# Nanobody design review: a Croceibacter thioredoxin family protein

An isoleucine stood out at the binding site of this thioredoxin family protein from Croceibacter, a hydrophobic residue on a helix face otherwise lined with glutamates and lysines. All structures and binding outcomes here were computed, not measured.

Target sequence: MKSIFLLVFMLSSVLIQAQQDDVWLTDYNEAQKIAREKKLPLFMYFTGSDWCKPCIKLKEDYFETSEFLNKTNDFVLLMVDRPYRLDIISEVQMEKNKALIKKYNKENTFPLMLLLDYKGKVLKDISGYSGDPRYYRAFINENS

Starting nanobody: EVQLVESGGGLVQAGGSLRLSCVASGINIENASMAWYRQPPGNERDWVATIIRTRIYYADSVKGRFTVSRDNAKNTLYLQMNSLEPEDTATYYCWDSRRNIWGQGTLVTVSS

Structure prediction before any mutation:
């Protein structure tokens, strides 16, 4: 009885984690079309998935949480990853991302998150991560 | 090499239904970021729907009439099109956004 209850609870936890799909788009034009059609704000997130320690910590502390994932119907998310390794994203994706960095992240700040309205205007930004997710949580909650 | 092959297009009367298929090879469609686009005759490609794992977005013009689904065993993405209108006449494409790979397209003609 106790062991069966524990197995059912563990299976439920796995199902919750498996339902936390990757909600990040990777194509700007597609993200902008969805945001425009749905009249949703767009968050553009610049990261270095294999080298940016603050980016990795922010992902663990906030972007992987149920709190964040449950809110992702209220906005559109675009990930602009700039890894050092050549095998993490495709060459085509790397070229797209480098163009976005040149246009929107001229200071090469990582992490950087931009808020765009559904017409593509940059409204606000937040950059850096000190290890305290409250600021990113507030940025998302106050602008979505 | 990644390839996407659409099929299931054809001629249908207004109010009818069709199901389009996009068979993928060289990728695992289960977790892929995929989209359906359409190109009406003489016009630019227009967004129809996007699927990211289980999250699905639809264009307002097709919402409630079109449904995206996957069959992981067949490595196939589907577009179920119901209540078709003449304005749905287009060549329909599936797209792997992360690799920028398009299928060849399948023509849907909806007659009044």
């Amino acid at each position: 009885m106790k062991s069966i209850f524990l197995l059912v609870f563990m299976l439920s936890s796995v199902l919750i984690q498996a339902q936390q799909d990757d909600v990040w788009l990777t194509d700007y034009n597609e993200a902008q079309k969805i945001a425009r059609e749905k009249k949703l704000p767009l968050f553009m997130y610049f990261t270095g998935s294999d080298w940016c320690k603050p980016c990795i910590k922010l992902k663990e502390d906030y972007f992987e949480t149920s709190e964040f994932l449950n809110k992702t119907n209220d906005f559109v998310l675009l990930m602009v990853d700039r890894p050092y390794r050549l095998d993490i994203i495709s060459e085509v994706q790397m070229e797209k991302n480098k163009a976005l960095i040149k246009k929107y992240n001229k200071e090469n700040t990582f992490p950087l998150m931009l808020l765009l309205d559904y017409k593509g205007k940059v409204l606000k930004d937040i950059s850096g991560y000190s290890g305290d997710p409250r600021y990113y949580r507030a940025f998302i909650n106050e602008n979505s | 090499e990644v390839q996407l092959v659409e099929s299931g297009g054809g001629l249908v009367q207004a109010g009818g239904s069709l199901r389009l298929s996009c068979v993928a090879s060289g990728i695992n469609i289960e977790n892929a970021s995929m989209a359906w686009y359409r190109q009406p005759p003489g016009n630019e490609r227009d967004w129809v729907a996007t699927i990211i794992r289980t999250r699905i977005y639809y264009a307002d013009s097709v919402k409630g009439r079109f449904t995206v689904s996957r069959d992981n065993a067949k490595n196939t993405l589907y577009l179920q099109m119901n209540s078709l209108e003449p304005e749905d006449t287009a060549t329909y494409y599936c797209w792997d956004s992360r690799r920028n790979i398009w299928g060849q397209g399948t023509l849907v003609t909806v007659s009044s």

Numbering runs sequentially along each chain, not by an antibody scheme. In the starting model, that isoleucine, target Ile34, lay against the binder's framework Trp47 and CDR2 residues Thr50 and Tyr57. Each mutant changed the binder and was compared with the incumbent, the best design up to that point.

1. Tyr57→Trp improved predicted binding over the starting design. Tyrosine had rested against target Ile34, whereas tryptophan reached both Ile34 and Leu25. Its larger ring system probably covered this hydrophobic patch more fully. The mutant became the incumbent.

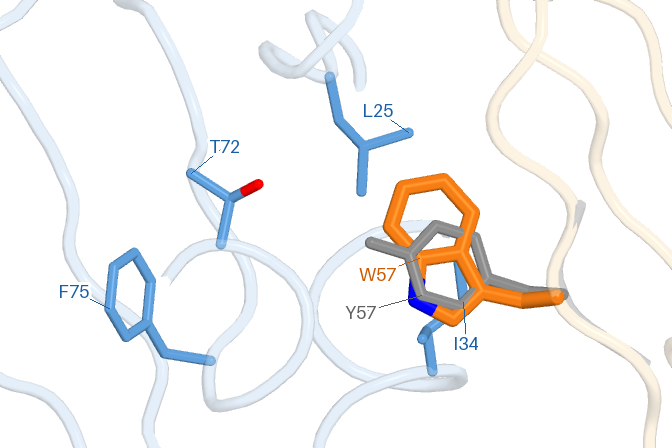
Tyr57→Trp, with the old side chain in gray, the new one in orange, and target Leu25, Ile34, Thr72 and Phe75 in blue. Throughout, dashed lines are the polar contacts of just the one model drawn; the description keeps to bonds found in a majority of the models.

2. The Arg98→Tyr, Asn100→Val mutant's predicted engagement with the target faded sharply. In CDR3, Arg98 had hydrogen-bonded to the target's Trp24 backbone and contacted Thr26 and Ser90; tyrosine met Ile88 and Ile89 instead. Val100 sat more firmly against target Val92 than asparagine had. Losing the arginine's contacts was a plausible cause, though neither change was tested alone.

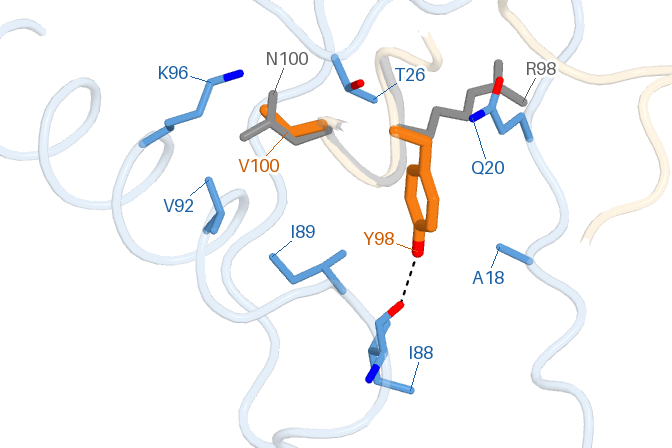
Arg98→Tyr and Asn100→Val near target Thr26, Ile88, Ile89 and Val92, with the old binder overlaid on the new pose.

3. With Ile52→Phe introduced, predicted affinity fell steeply. This CDR2 isoleucine had fitted against target Asp22 and Leu25, and the mutant could not be placed reliably. The phenyl ring may have been too bulky for the space beside that target loop.

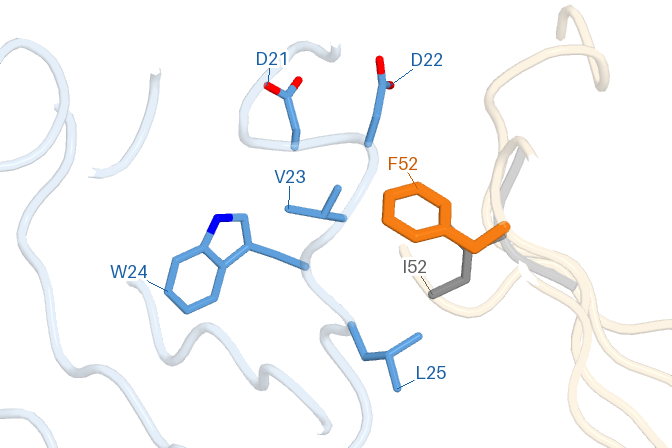
Ile52→Phe beside the target loop from Asp21 to Leu25.

4. Thr50→Phe, Arg53→Ile, Ser97→Asn and Asn100→Asp together greatly weakened predicted binding. No dependable complex emerged. The changes removed the Thr50 hydroxyl, which had bonded to target Glu30, and the Arg53 charge, which had paired with target Asp22, but the loss could not be assigned to any one position.

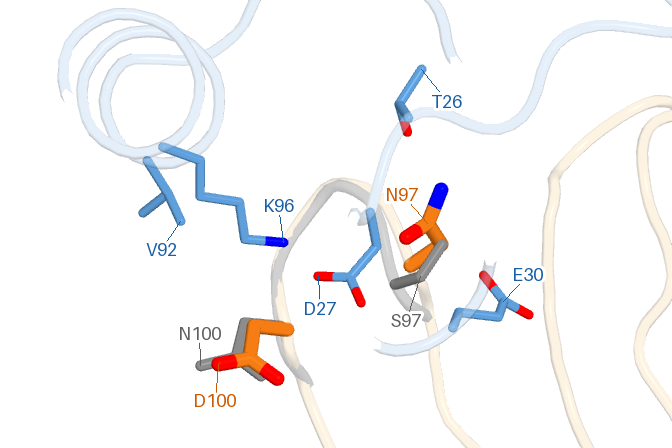
Ser97→Asn and Asn100→Asp overlaid on the earlier pose, near target Asp27, Glu30, Val92 and Lys96.

5. The Thr50→Val, Ile52→Glu mutant was expected to engage far more weakly, and its position on the target was uncertain. Valine kept threonine's shape but lacked its hydroxyl for target Glu30, while glutamate put a negative charge where isoleucine had met target Asp22 and Leu25. Either could have been costly.

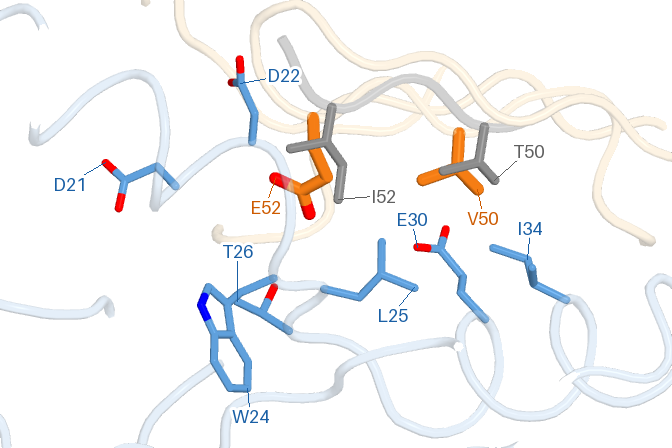
Thr50→Val and Ile52→Glu with target Asp22, Leu25, Glu30 and Ile34.

6. With Arg53→Gly introduced, predicted affinity rose, and the change was carried forward. Glycine gave up a salt bridge to target Asp22, but binder Ile52 gained contact with target Val23, and binder Arg55 gained hydrogen bonds to the target backbone at Val23 and Phe75. A small, flexible residue apparently let CDR2 settle better, outweighing the lost charge pair.

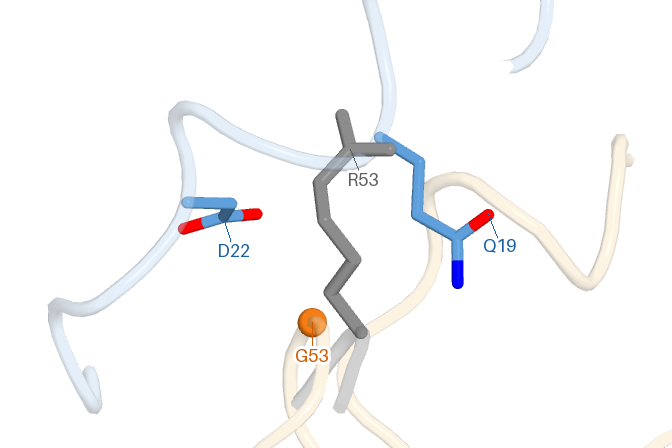
Arg53→Gly near target Gln19 and Asp22, with the old binder overlaid on the new pose.

7. Glu30→Arg in the binder's CDR1, together with Ile52→Thr, left predicted binding about the same. Arg30 only grazed target Gln19. Thr52 kept contact with target Val23, exchanged Trp24 for Leu25 and hydrogen-bonded to the Asp22 backbone, as did binder Gly53. Binder Arg55 lost its bonds to target Val23 and Phe75, perhaps cancelling those gains. The incumbent stayed.

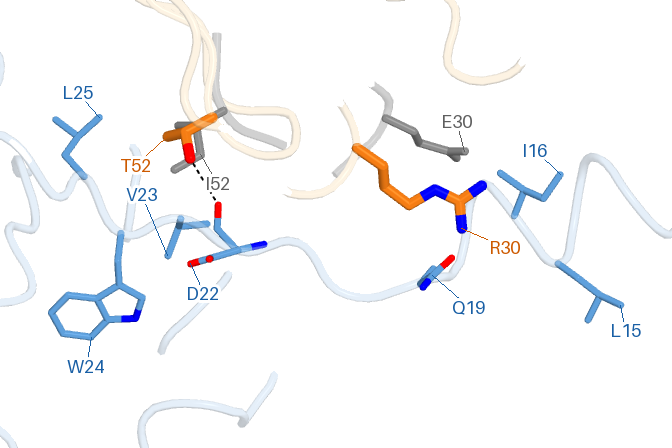
Ile52→Thr and Glu30→Arg with target Gln19, Asp22, Val23 and Leu25.

8. The Thr50→Phe, Arg55→His, Ala59→Asn, Trp95→His mutant's modelled engagement dropped heavily, leaving no trustworthy pose. Binder Thr50 and Trp95 had both contacted target Glu30, Arg55 had bonded to the target backbone, and Ala59 had brushed target Glu37. Too much changed at once to single out a cause.

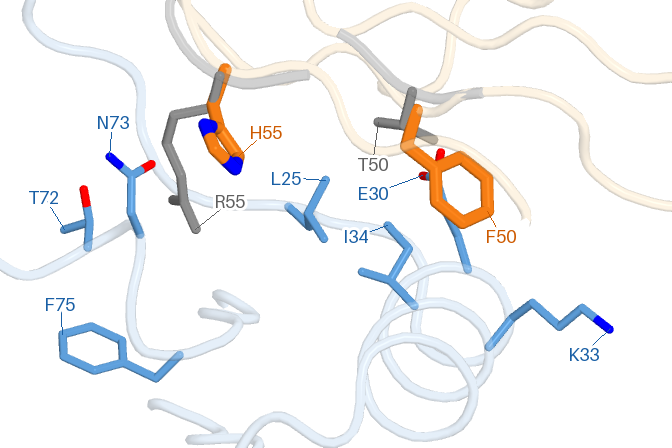
Thr50→Phe and Arg55→His overlaid on the earlier pose, near target Glu30, Ile34, Thr72 and Phe75.

9. With Arg99→Asn introduced, predicted affinity held roughly steady, and the incumbent remained. This CDR3 arginine had made no lasting target contact, and asparagine merely skimmed target Ser90, which suggested a peripheral position. Binder Ile52 lost contact with target Val23 at no evident cost.

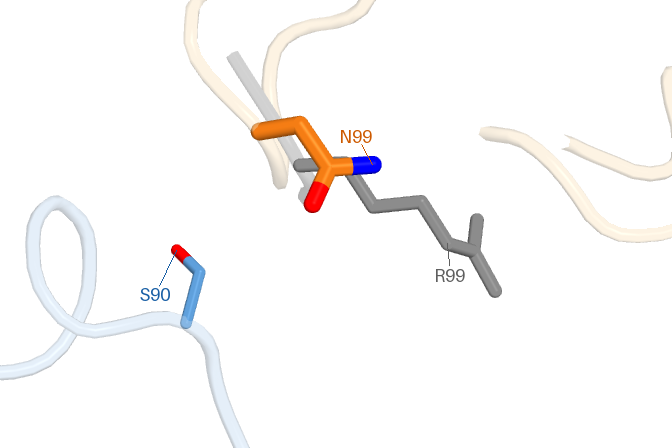
Arg99→Asn beside target Ser90.

10. Glu30→Arg, Met34→Leu, Ile52→Thr and Arg99→Asn together improved predicted binding, and all four entered the incumbent. Binder Thr52 and Gly53 again bonded to the target's Asp22 backbone, while Arg55 lost its backbone bonds to target Val23, Thr72 and Phe75. Asn99 made only glancing contact, and the CDR1 residues Arg30 and Leu34 made none that persisted. Met34→Leu was the only untried change, but it might have acted alone or in combination; the contacts did not explain the gain.

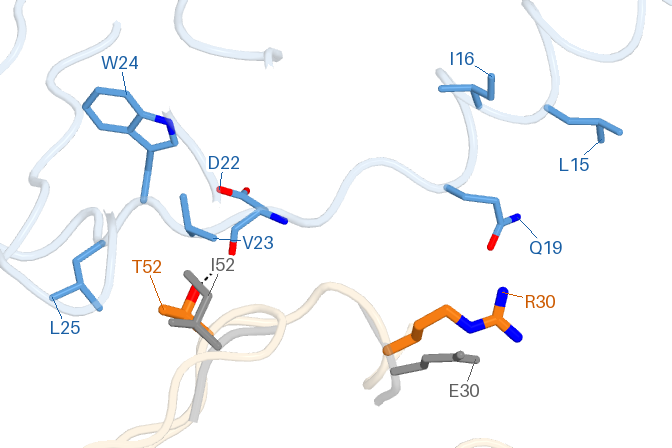
Ile52→Thr and Glu30→Arg near target Gln19 and the loop from Asp22 to Leu25.

11. The Ser97→Tyr mutant's predicted engagement faded severely. Serine had sat lightly among target Thr26, Asp27, Glu30, Gln93 and Lys96. Tyrosine leaned on target Glu30, while binder Thr52 and Gly53 lost their bonds to target Asp22, and Trp47 lost target Lys33. The bulky ring in CDR3 probably pushed other parts of the interface out of place.

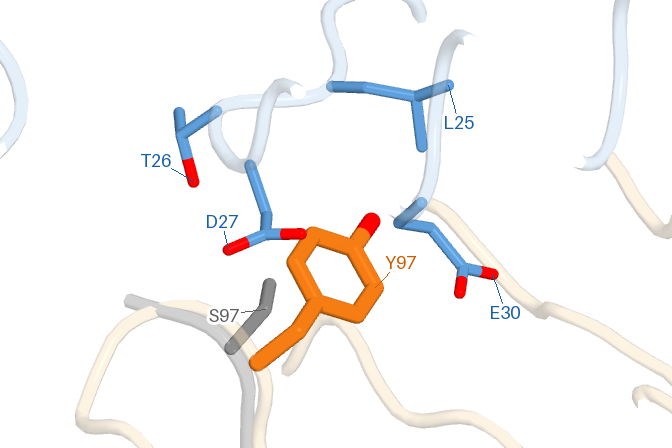
Ser97→Tyr with target Leu25, Thr26, Asp27 and Glu30.

12. With Arg55→Ser introduced, computed affinity fell a long way. Arginine had lain against target Val23 and hydrogen-bonded to Thr72, Asn73 and the Leu69 backbone. Serine scarcely reached this surface, suggesting that the position needed arginine's length and its hydrogen-bond donors.

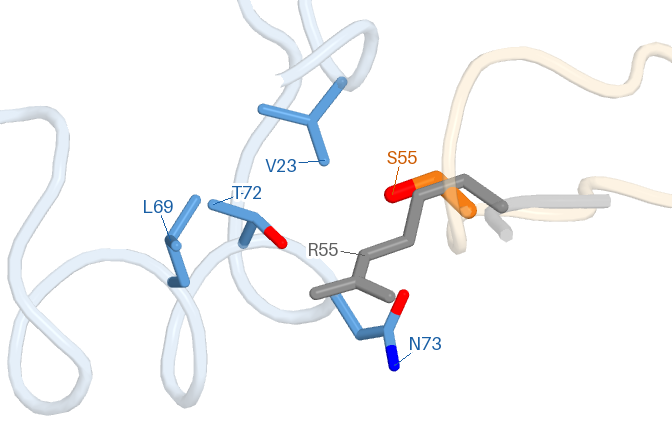
Arg55→Ser with target Val23, Leu69, Thr72 and Asn73.

13. Thr50→Gln, Thr52→Glu, Arg55→Lys and Trp57→Met left predicted binding far below the incumbent's, with no reliable placement. These CDR2 positions had held target Glu30, Asp22, Asn73 and Ile34, respectively. Glutamate at 52 again faced an acidic loop, although repulsion was only one possible cause.

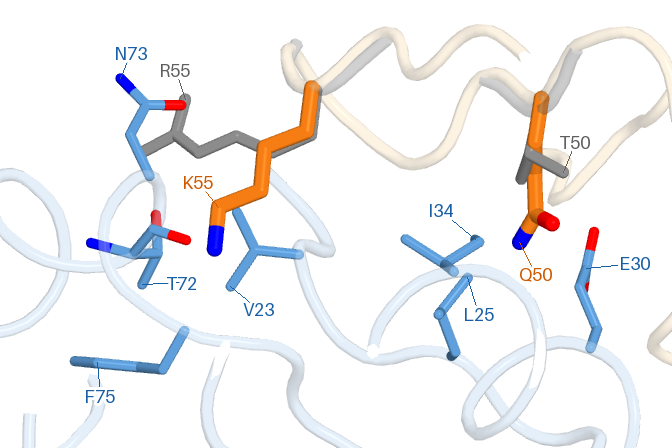
Arg55→Lys and Thr50→Gln overlaid on the earlier pose, near target Glu30, Ile34, Thr72 and Asn73.

14. The Arg30→Ser, Gly53→Arg, Arg55→Tyr, Trp57→Tyr mutant was predicted to engage much less well, and its contacts could not be established. It reversed the favorable changes at 53 and 57 and removed the arginine bonded to target Thr72 and Asn73. Those losses seemed likelier causes than replacing binder Arg30, which had no stable target partner.

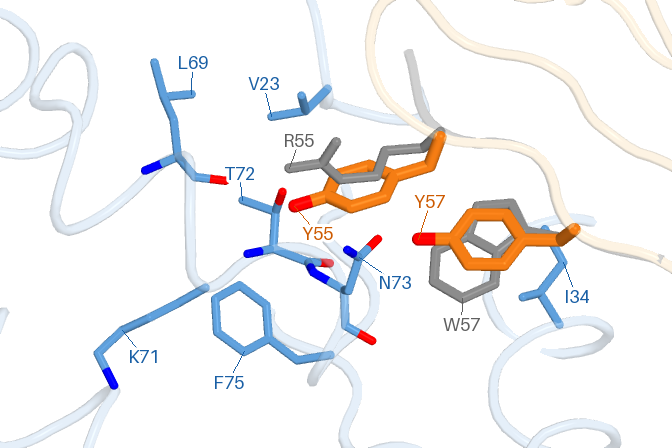
Trp57→Tyr and Arg55→Tyr overlaid on the earlier pose, near target Val23, Ile34, Thr72 and Asn73.

15. With Trp57→Met introduced, predicted affinity dropped sharply. Methionine still touched target Ile34, but the binder shifted: Thr52 left target Leu25, and Arg98 lost its salt bridge to target Asp22 and its bond to the Trp24 backbone. A flexible hydrophobic chain apparently could not seat the binder as a broad, rigid ring did.

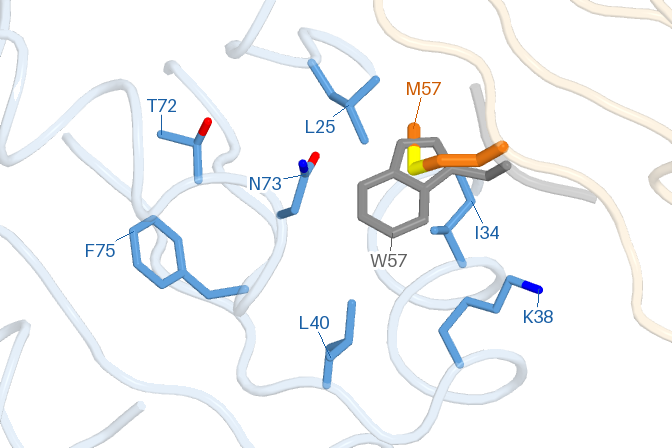
Trp57→Met with target Leu25, Ile34, Lys38 and Phe75.

16. Gly53→His with Asn100→His greatly weakened modelled binding. His100 kept contact with target Val92 and added Gln93 and Lys96. His53 pressed against target Asp22, while binder Thr52 lost its packing against target Val23 and Leu25. Crowding at 53 would fit the earlier benefit of glycine, though the changes were not separated.

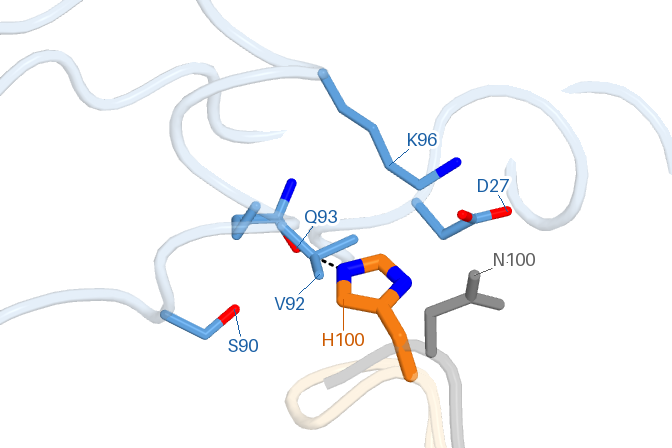
Asn100→His with target Asp27, Val92, Gln93 and Lys96.

17. The Ile29→Val, Thr54→Ser mutant's predicted engagement strengthened, making it the incumbent. Thr54 in CDR2 had simply rested against target Asp21, whereas serine hydrogen-bonded to it through both side chain and backbone. Binder Trp57 also regained target Leu25. Position 29 in CDR1 had no persistent target contact before or after, but an indirect contribution could not be excluded.

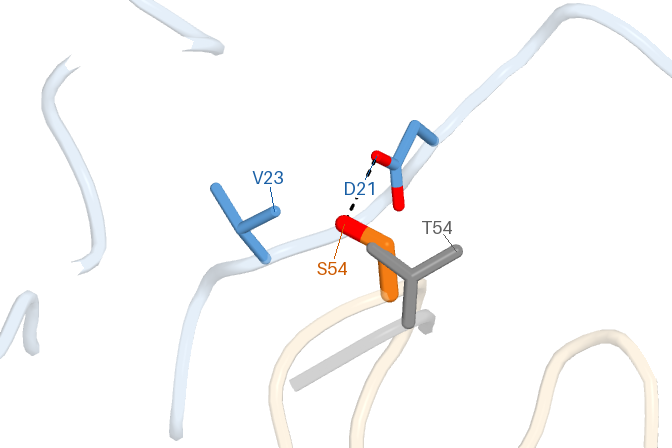
Thr54→Ser with target Asp21 and Val23.

18. With Ser97→Asp and Asn100→Lys introduced, predicted affinity fell steeply. Ser97 had bonded through its backbone to target Lys96, and Asn100 had grazed target Val92. Lys100 now formed a salt bridge with target Asp27, and Asp97 hydrogen-bonded to target Thr26 and Asp27. However, Asp97 sat close to the negative charges of target Asp27 and Glu30, and binder Thr50 and Trp95 lost packing against that glutamate. Repulsion may have outweighed the added bonds.

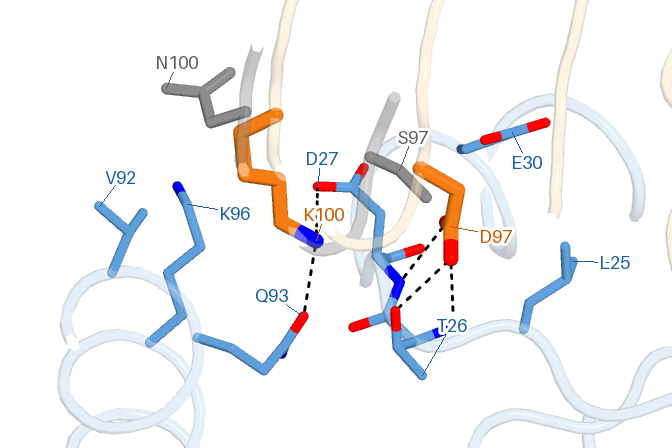
Ser97→Asp and Asn100→Lys with target Thr26, Asp27, Glu30, Gln93 and Lys96.

The best design overall was mutant 17, predicted to bind far better than the start, with a confidently modelled interface. It carried Ile29→Val, Glu30→Arg, Met34→Leu, Ile52→Thr, Arg53→Gly, Thr54→Ser, Tyr57→Trp and Arg99→Asn.

Final nanobody: EVQLVESGGGLVQAGGSLRLSCVASGINVRNASLAWYRQPPGNERDWVATITGSRIWYADSVKGRFTVSRDNAKNTLYLQMNSLEPEDTATYYCWDSRNNIWGQGTLVTVSS

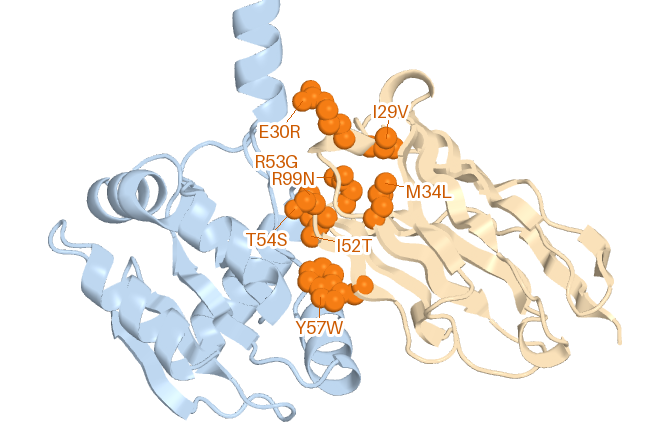
The whole final complex, with the target in pale blue, the binder in pale orange and side chains that differ from the start as orange spheres.

The predictions favored an interface carried by the binder's CDR2. They preferred tryptophan at 57, across target Leu25 and Ile34, and a long hydrogen-bond donor, arginine, at 55, reaching target Thr72 and Asn73. Small residues at 52 to 54 suited the target's Asp21 to Leu25 loop, with glycine at 53 the best supported. Thr50 offered a hydroxyl to target Glu30 and packing to Ile34, although it was only ever replaced alongside other changes.

Outside CDR2, the favored design kept a small, neutral Ser97, Trp95 against target Asp27 and Glu30, and Arg98 paired with target Asp22. Framework Trp47 and Asp60 contacted the target helix but were never varied. The predictions argued against bulky rings at binder positions 52 and 97, a short side chain at 55 and methionine at 57. On the weaker evidence of combined changes, they also disfavored acidic residues at 52 or 97 and the loss of Arg98. Extra contacts at 100 did not rescue mutants in which CDR2 packing was disturbed.